# A nanobody against the putative monooxygenase YcnE

Target, YcnE: MIKIIAKNFVKKDKIEEVLKLSKELVEATVKEEGCISYEMYQDVKDNTILTMIETWENKETLTLHSQSEHFQRIVPTMSVFMEKPTEMNVYNKVL

Starting nanobody (both chains are numbered sequentially): QVQLVESGGGLVQPGRSLRLSCAASGYTFSNYVMAWYRQAPGKQRELVASIYVNDFTSYADSVKGRFTISRDNGKNTVYLQMNSLKPEDTAVYYCNVLGSPYWGQGTQVTVSS

Co-folded model of the target and the binder:
Amino acid sequence: MIKIIAKNFVKKDKIEEVLKLSKELVEATVKEEGCISYEMYQDVKDNTILTMIETWENKETLTLHSQSEHFQRIVPTMSVFMEKPTEMNVYNKVL
Amino acid sequence: QVQLVESGGGLVQPGRSLRLSCAASGYTFSNYVMAWYRQAPGKQRELVASIYVNDFTSYADSVKGRFTISRDNGKNTVYLQMNSLKPEDTAVYYCNVLGSPYWGQGTQVTVSS
Repeated sequence: MIKIIAKNFVKKDKIEEVLKLSKELVEATVKEEGCISYEMYQDVKDNTILTMIETWENKETLTLHSQSEHFQRIVPTMSVFMEKPTEMNVYNKVL
Repeated sequence: QVQLVESGGGLVQPGRSLRLSCAASGYTFSNYVMAWYRQAPGKQRELVASIYVNDFTSYADSVKGRFTISRDNGKNTVYLQMNSLKPEDTAVYYCNVLGSPYWGQGTQVTVSS
């Protein structure tokens, strides 16, 4: 079981555009086999930080997600609205 | 602004190996997911390999067991070791931050007899 924390740094005037694209990404991603959870959170102190918190069954299902049509279409589109690249960390569940 | 320069491509025979390099400048990339992509003539660019901040790696099925992504954060460089090359690996190879729409020139890999 793999947890991902994907922190997005959104341009101040592009938050609604990113949220709209992220909604489409979430709706497609939750239908993928091996997606346990896929939810976006907004930082309570800085509205421009939108973090996707993801749980995948294994490395294989995460790999398939990164290769999916919706990932490859939506993520590059969202990236033009970012101040800098997404910071992603991957964790194994240990408890 | 991050600048990424790919190198190490060339013409090789099937079954041989190449090692591609991707040098980053202008920004320390240790907190980003780095990826290699490739684009064959007339085809869409495809993700080949990714390496995450904590060195977790993922690969397209077509290259698993043959290609290895790695990085040296001290040199701000990402590598793609390509073993057992096949003609279908012929493509322009690009290094990028995962999900970025901004592309460099890439490095040509040609696998032919």

All structures and binding outcomes described here are computed predictions, and none comes from an experiment.

## Phe56Val

Phe56, in the nanobody's CDR2, rests against Ile2, Lys59, Leu62 and Val90 of the target. Replacing it with valine is predicted to impair binding. The mutant cannot be placed reliably on YcnE, so its contacts are unknown, but valine is probably too short to cover this largely nonpolar patch.

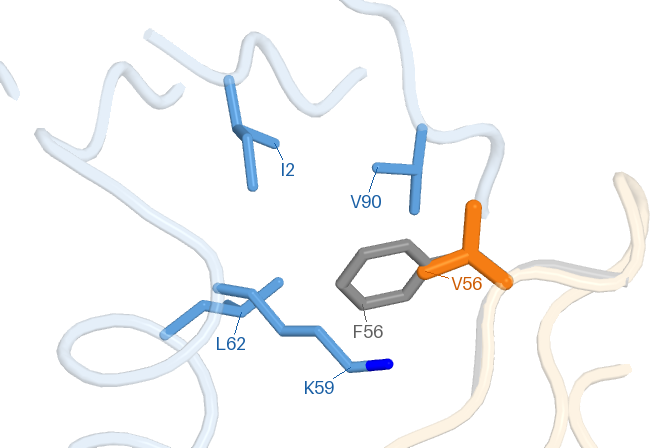
Phe56Val overlaid on the earlier pose, with the old side chain gray, the new one orange, and target residues Ile2, Lys59, Leu62 and Val90 blue. Dashes in these pictures mark polar contacts in a single prediction; the discussion ignores those that don't recur across predictions.

## Ser100His

Ser100 in CDR3 only grazes the target's Ser79. With histidine here, predicted binding is essentially unchanged, and serine stays. The imidazole finds no lasting partner, while the nanobody's Tyr32 loses contact with target Glu87. The side chain at position 100 seems to contribute little.

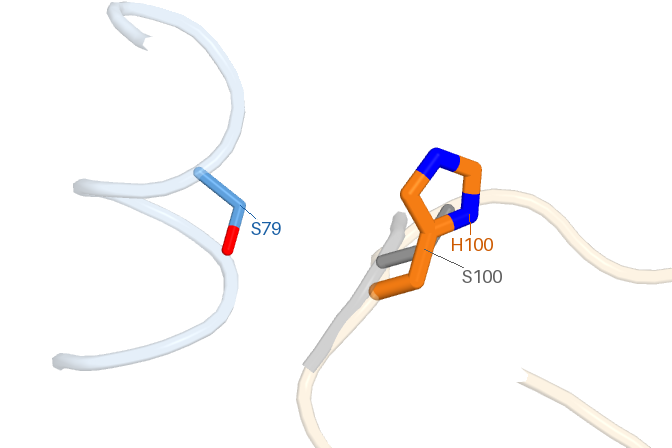
Ser100His beside target Ser79.

## Phe56His

Histidine takes the place of the phenyl ring that lies on target Ile2, Lys59, Leu62 and Val90. The substitution is predicted to destabilize the complex severely, and no dependable binding geometry emerges. A flat ring is apparently not enough, perhaps because histidine's polar nitrogens are costly to bury.

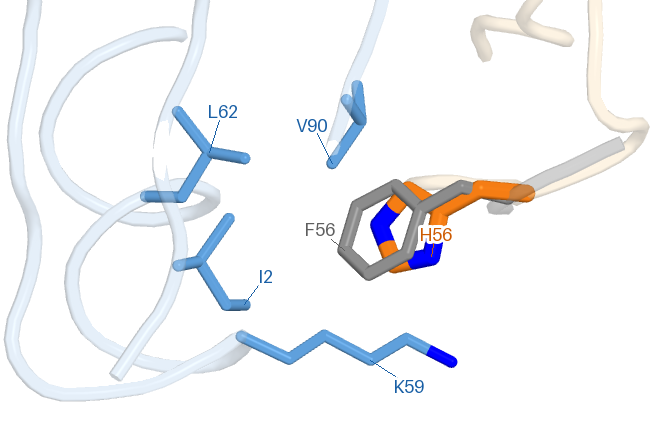
Phe56His with target Ile2, Lys59, Leu62 and Val90.

## Ser58Thr

Ser58 in CDR2 makes glancing contact with target Thr63. Threonine is predicted to improve binding greatly, and this mutant becomes the best design so far. The contacts do not explain the gain: Thr58 also just brushes Thr63, and the nanobody's Tyr32 leaves target Glu87. One possibility is that the β-branched residue steadies the local backbone.

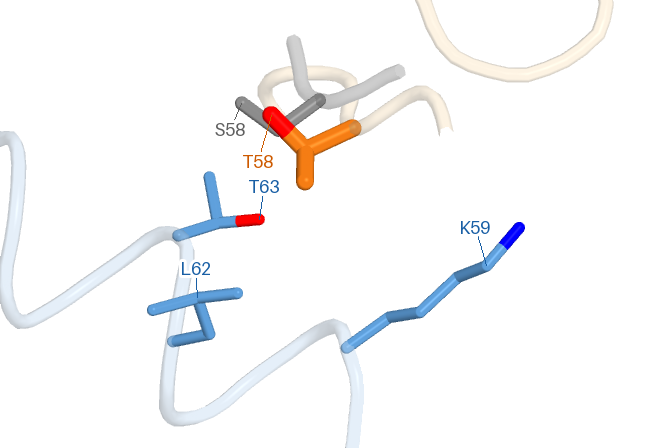
Ser58Thr near target Lys59, Leu62 and Thr63.

## Asn31Thr, Val53Pro and Ser100Gly

Asn31 in CDR1 skims target Thr86 and Glu87, Val53 in CDR2 skims target Met88 and Asn89, and Ser100 now has no consistent partner. Together, the three substitutions are predicted to stabilize the complex, and all are carried forward.

Thr31 lies against target Glu87 and forms a main-chain hydrogen bond with target Met88, on which Pro53 also settles. Gly100 lightly touches target Pro76. The nanobody's Tyr32 regains Glu87, and its Pro101 reaches target Val80. The loops seem to fit more closely, although no single substitution can be credited.

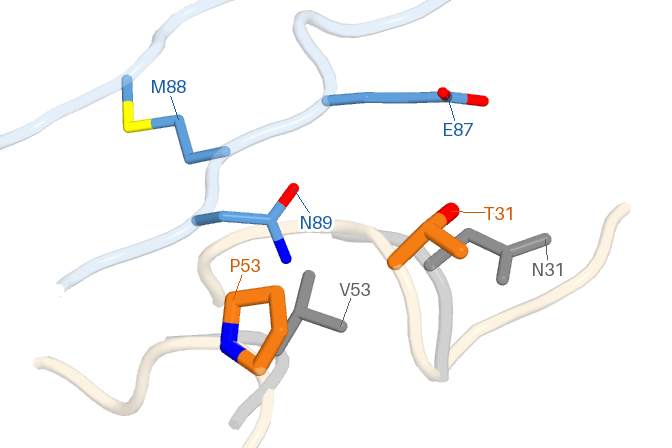
Asn31Thr and Val53Pro with target Glu87, Met88 and Asn89.

## Tyr52Phe, Pro53Leu and Pro101Ile

In CDR2, Tyr52 contacts target Val90 and Pro53 contacts Met88, while Pro101 in CDR3 covers target Pro76, Ser79 and Val80. Changing all three is predicted to impair binding sharply.

Yet Phe52 adds target Leu62, Leu53 adds target Asn89, and Ile101 keeps proline's partners. The losses lie elsewhere, as the nanobody's Thr31 and Leu47 part from target Glu87 and Gln67, respectively. Removing two prolines may loosen the loops more than the added contacts can repay.

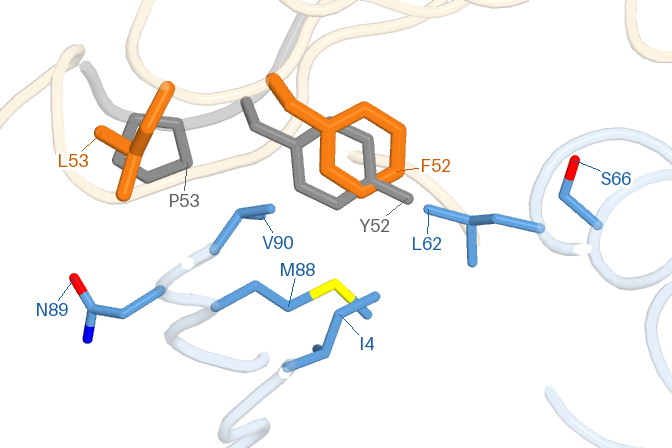
Tyr52Phe and Pro53Leu among target Ile4, Leu62, Ser66, Met88, Asn89 and Val90.

## Pro101Leu

Here Pro101 alone is replaced, taking its ring off target Pro76, Ser79 and Val80. Leucine is predicted to destabilize the complex. It retains only Pro76, and the nanobody's Thr31 slips off target Glu87. The compact proline probably fits this surface better than a longer, mobile hydrocarbon.

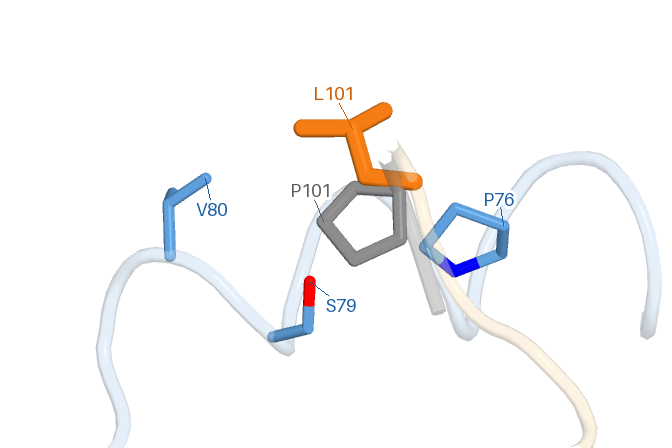
Pro101Leu with target Pro76, Ser79 and Val80.

## Thr58Ser

In the best design so far, Thr58 sits against target Thr63. Restoring serine is predicted to impair binding, so threonine remains. Ser58 merely grazes target Lys59 and Thr63. The nanobody's Tyr52 gains target Leu62, but its Leu47 loses Gln67 and its Phe56 loses Val90. Threonine's methyl group may help seat the surrounding residues.

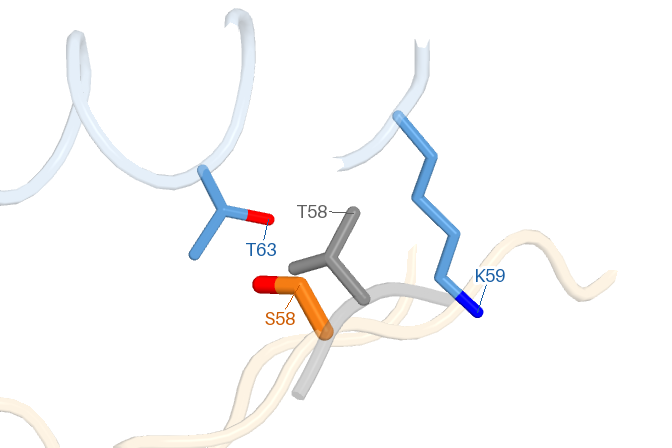
Thr58Ser beside target Lys59 and Thr63.

## Phe56Trp

Tryptophan enlarges the ring facing target Ile2, Lys59, Leu62 and Val90. The predicted stability of the complex hardly moves, and phenylalanine is kept. Trp56 holds the same partners. The nanobody's Leu47 gains a backbone hydrogen bond to target Gln67 and its Thr58 meets Lys59, while its Thr31 loses the bond to target Met88. The patch appears to accept extra hydrophobic bulk without rewarding it.

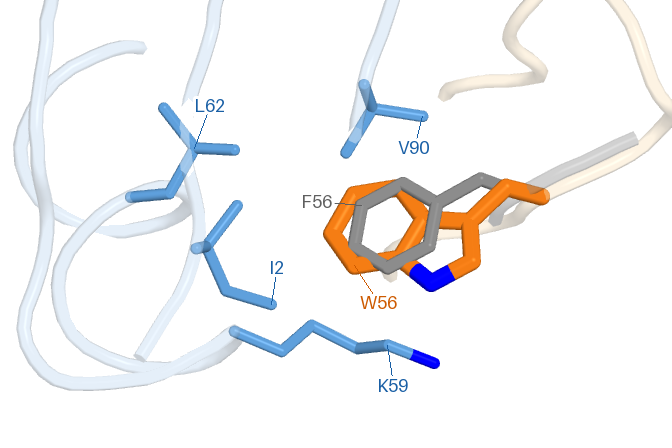
Phe56Trp with target Ile2, Lys59, Leu62 and Val90.

## Phe56Ser

Serine puts a small hydroxyl side chain where Phe56 meets the same target patch. This is predicted to impair binding severely. Ser56 makes no lasting contact, and the nanobody's Thr31 loses target Glu87. Its Tyr52 and Asn54 pick up target Leu62 and Val90, respectively, but apparently cannot replace the nonpolar surface buried by the ring.

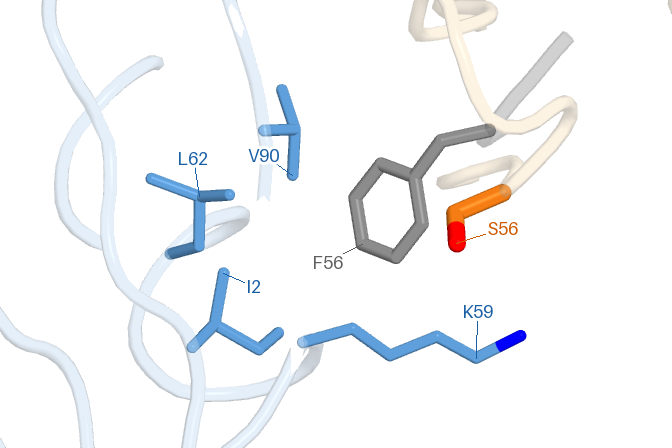
Phe56Ser with target Ile2, Lys59, Leu62 and Val90.

## Val33Ala

Val33 in CDR1 leans on target Met88. Trimming it to alanine is predicted to improve binding, and the mutant becomes the best design so far. Ala33 still touches Met88, and the nanobody's Tyr52 now reaches target Leu62. The smaller side chain may give its neighbors room to settle.

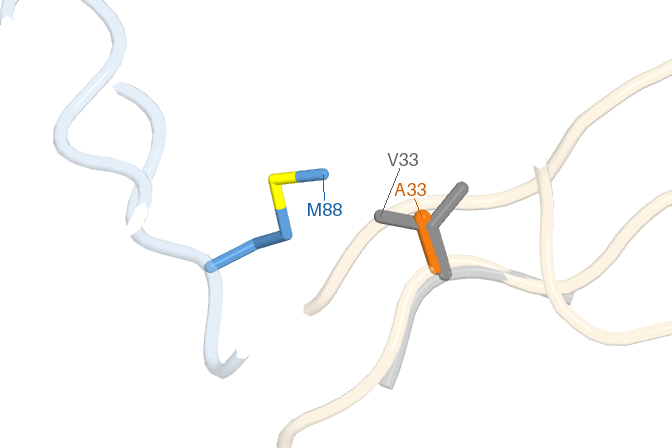
Val33Ala beside target Met88.

## Phe56Leu

Leucine offers an aliphatic alternative to the ring on target Ile2, Lys59, Leu62 and Val90. Binding is predicted to stay about the same, and the substitution is not adopted. Leu56 keeps only Lys59. The nanobody's Tyr52 gains target Met88, and its Gly99 loses a backbone hydrogen bond to target Ser79. The thinner contacts do not explain this tolerance, but a sizable hydrophobic group may matter more than aromaticity.

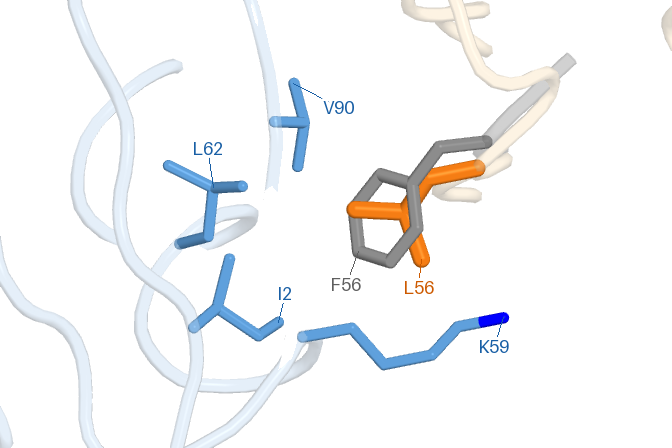
Phe56Leu with target Ile2, Lys59, Leu62 and Val90.

## Leu98Ala

Leu98 in CDR3 presses against target Phe71. Shortening it to alanine is predicted to destabilize the complex greatly. The nanobody shifts, and Ala98 forms a main-chain hydrogen bond with target Thr86. Other new contacts arise, including ones to target Gln72 and Lys84, but the nanobody's Leu47, Phe56 and Gly99 lose Gln67, Val90 and Ser79, respectively. Leucine on Phe71 probably anchors the original orientation.

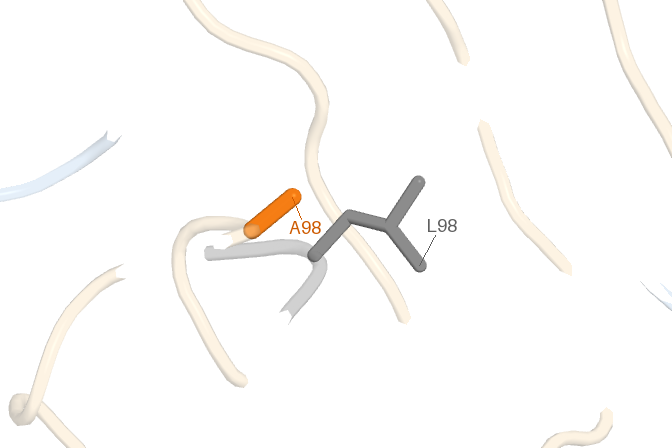
Leu98Ala, with the earlier nanobody overlaid on the new pose.

## Phe56Leu, Gly99Val and Tyr102Phe

Phe56 occupies its usual patch, while in CDR3 the Gly99 backbone bonds to target Ser79 and Tyr102 brushes target Val80. The triple substitution is predicted to impair binding strongly.

In a shifted pose, Val99 contacts target Val75 and Thr86, bonding to the latter's backbone, and Phe102 meets target Pro85. Leu56 keeps only target Lys59, which loses its hydrogen bond to the nanobody's Thr57. Since Phe56Leu alone is neutral, the CDR3 changes or the combination are the likely cause.

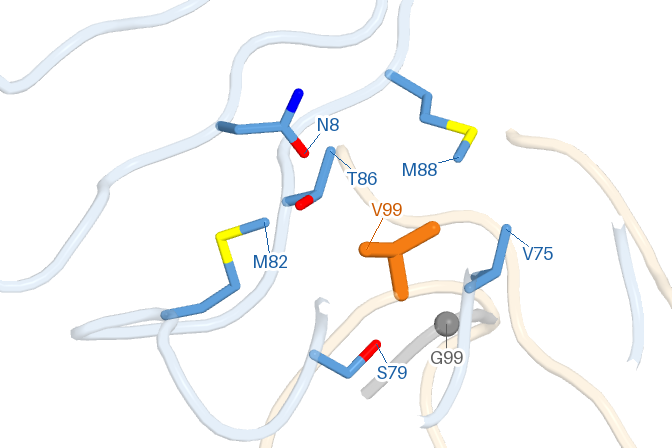
Gly99Val near target Val75, Ser79, Met82 and Thr86, with the earlier nanobody overlaid on the new pose.

## Tyr32Arg

Tyr32 in CDR1 lies along target Pro85, Thr86 and Glu87. Arginine is predicted to destabilize the complex severely. It touches Pro85 and Thr86 and hydrogen-bonds to their backbone, but forms no salt bridge with Glu87. Meanwhile, the nanobody's Leu98, Gly99 and Pro101 lose target Phe71, Ser79 and Pro76, respectively. The tyrosine ring may help position CDR3 in a way that a flexible, charged chain cannot.

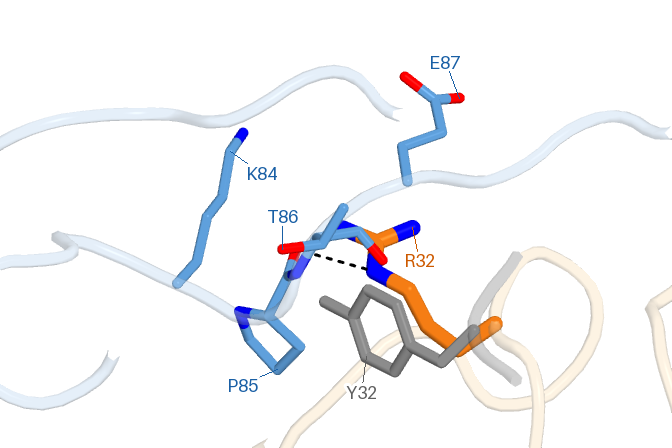
Tyr32Arg with target Lys84, Pro85, Thr86 and Glu87.

## Tyr32Val, Tyr52His and Gly99Trp

Tyr32 spans target Pro85 to Glu87, Tyr52 touches target Leu62 and Val90, and Gly99 bonds to target Ser79. Replacing them together is predicted to impair binding.

The nanobody moves, with Trp99 lodged against target Ser66, Phe71 and Val75. Val32 retains only Pro85, and His52 contacts target Met88 and Val90. Despite some gains elsewhere, the nanobody's Ala33 and Leu47 lose their packing. Bulk at position 99 may force the move, though its effect is not isolated.

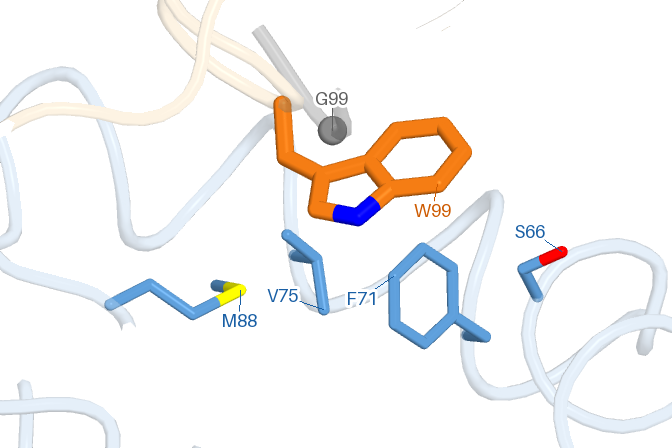
Gly99Trp among target Ser66, Phe71, Val75 and Met88.

## Thr31Lys, Tyr59Thr and Pro101Asn

Thr31 engages target Glu87 and the Met88 backbone, Tyr59 in CDR2 grazes target Thr63, and Pro101 covers target Pro76, Ser79 and Val80. The mutant is predicted to bind about as well as the best design so far and is set aside.

Lys31 keeps threonine's contacts and adds a salt bridge to Glu87, while Thr59 remains peripheral. Asn101 holds Pro76 and hydrogen-bonds to Ser79 but gives up Val80, and the nanobody's Gly99 loses its own bond to Ser79. Gains and losses may cancel.

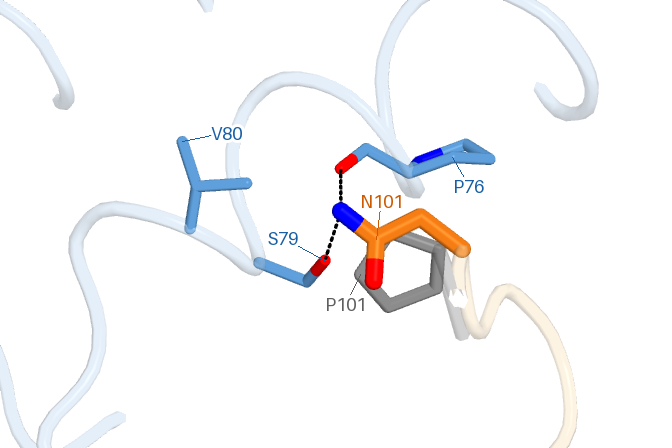
Pro101Asn with target Pro76, Ser79 and Val80.

## Tyr32Phe, Tyr52Val and Tyr102Phe

Tyr32 rests on target Pro85 to Glu87 and Tyr52 on target Leu62 and Val90, while Tyr102 just reaches target Val80. Exchanging these tyrosines is predicted to destabilize the complex greatly. No trustworthy pose results. Losing the ring at position 52 is a plausible cause, but the missing hydroxyls could also matter.

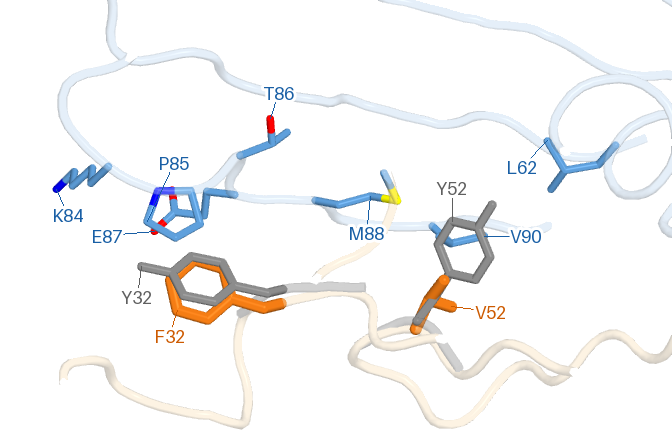
Tyr32Phe and Tyr52Val with target Leu62, Lys84 through Met88, and Val90.

## Phe56Lys

Lysine brings a positive charge to the site where Phe56 meets target Ile2, Lys59, Leu62 and Val90. It is predicted to impair binding severely, and the mutant's placement is too uncertain to assign contacts. Burying a charge among nonpolar groups, next to the target's own lysine, is probably unfavorable.

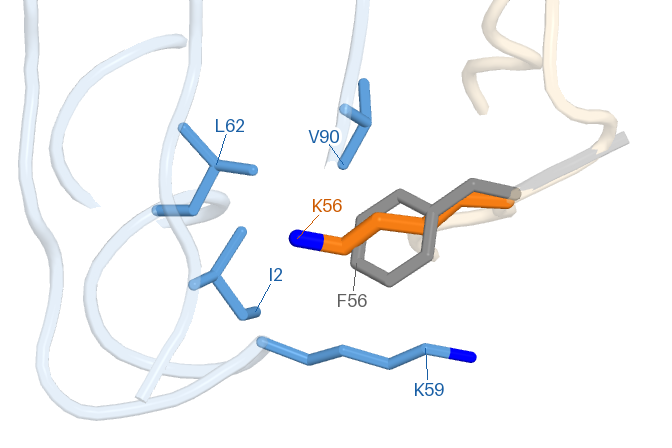
Phe56Lys overlaid on the earlier pose, with target Ile2, Lys59, Leu62 and Val90.

## Asn31Thr, Val33Ala, Val53Pro, Ser58Thr and Ser100Gly together

The best design overall carries these five substitutions. It is predicted to bind far better than the starting nanobody, and its interface is modelled with confidence.

Final sequence: QVQLVESGGGLVQPGRSLRLSCAASGYTFSTYAMAWYRQAPGKQRELVASIYPNDFTTYADSVKGRFTISRDNGKNTVYLQMNSLKPEDTAVYYCNVLGGPYWGQGTQVTVSS

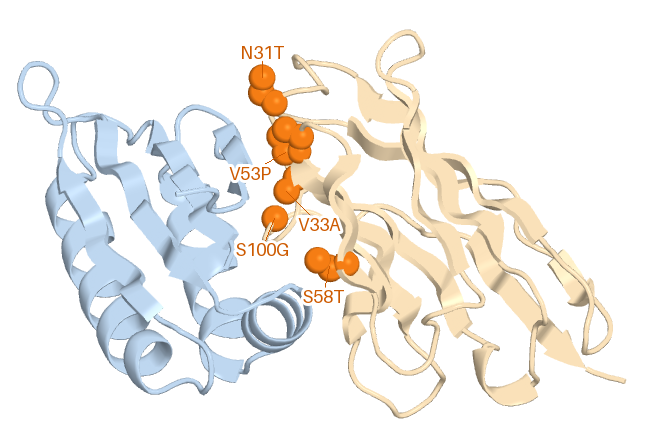
The final complex, with YcnE pale blue, the nanobody pale orange, and side chains that differ from the start as orange spheres.

## What YcnE asks of a binder

The predictions favor an interface carried by nanobody positions 56, 98 and 32. Position 56 needs a sizable hydrophobic side chain for the target patch of Ile2, Lys59, Leu62 and Val90, with phenylalanine, tryptophan and leucine performing similarly. Leucine at 98 suits target Phe71, and tyrosine at 32 suits the target stretch from Pro85 to Glu87.

Around these anchors, compact residues are favored: threonine at 58 beside target Thr63, alanine at 33 on target Met88, and proline at 101 on target Pro76, Ser79 and Val80. The nanobody's Thr31, Pro53 and Gly100 are supported only as a group. Its Tyr52 and Gly99 seem worth keeping, although they are changed only alongside other residues.

The predictions argue against small, polar or charged side chains at 56, alanine at 98, arginine at 32 and leucine at 101. They also caution against pursuing new hydrogen bonds or packing at the cost of existing contacts, since every mutant seen to shift the nanobody's pose is predicted to bind less well.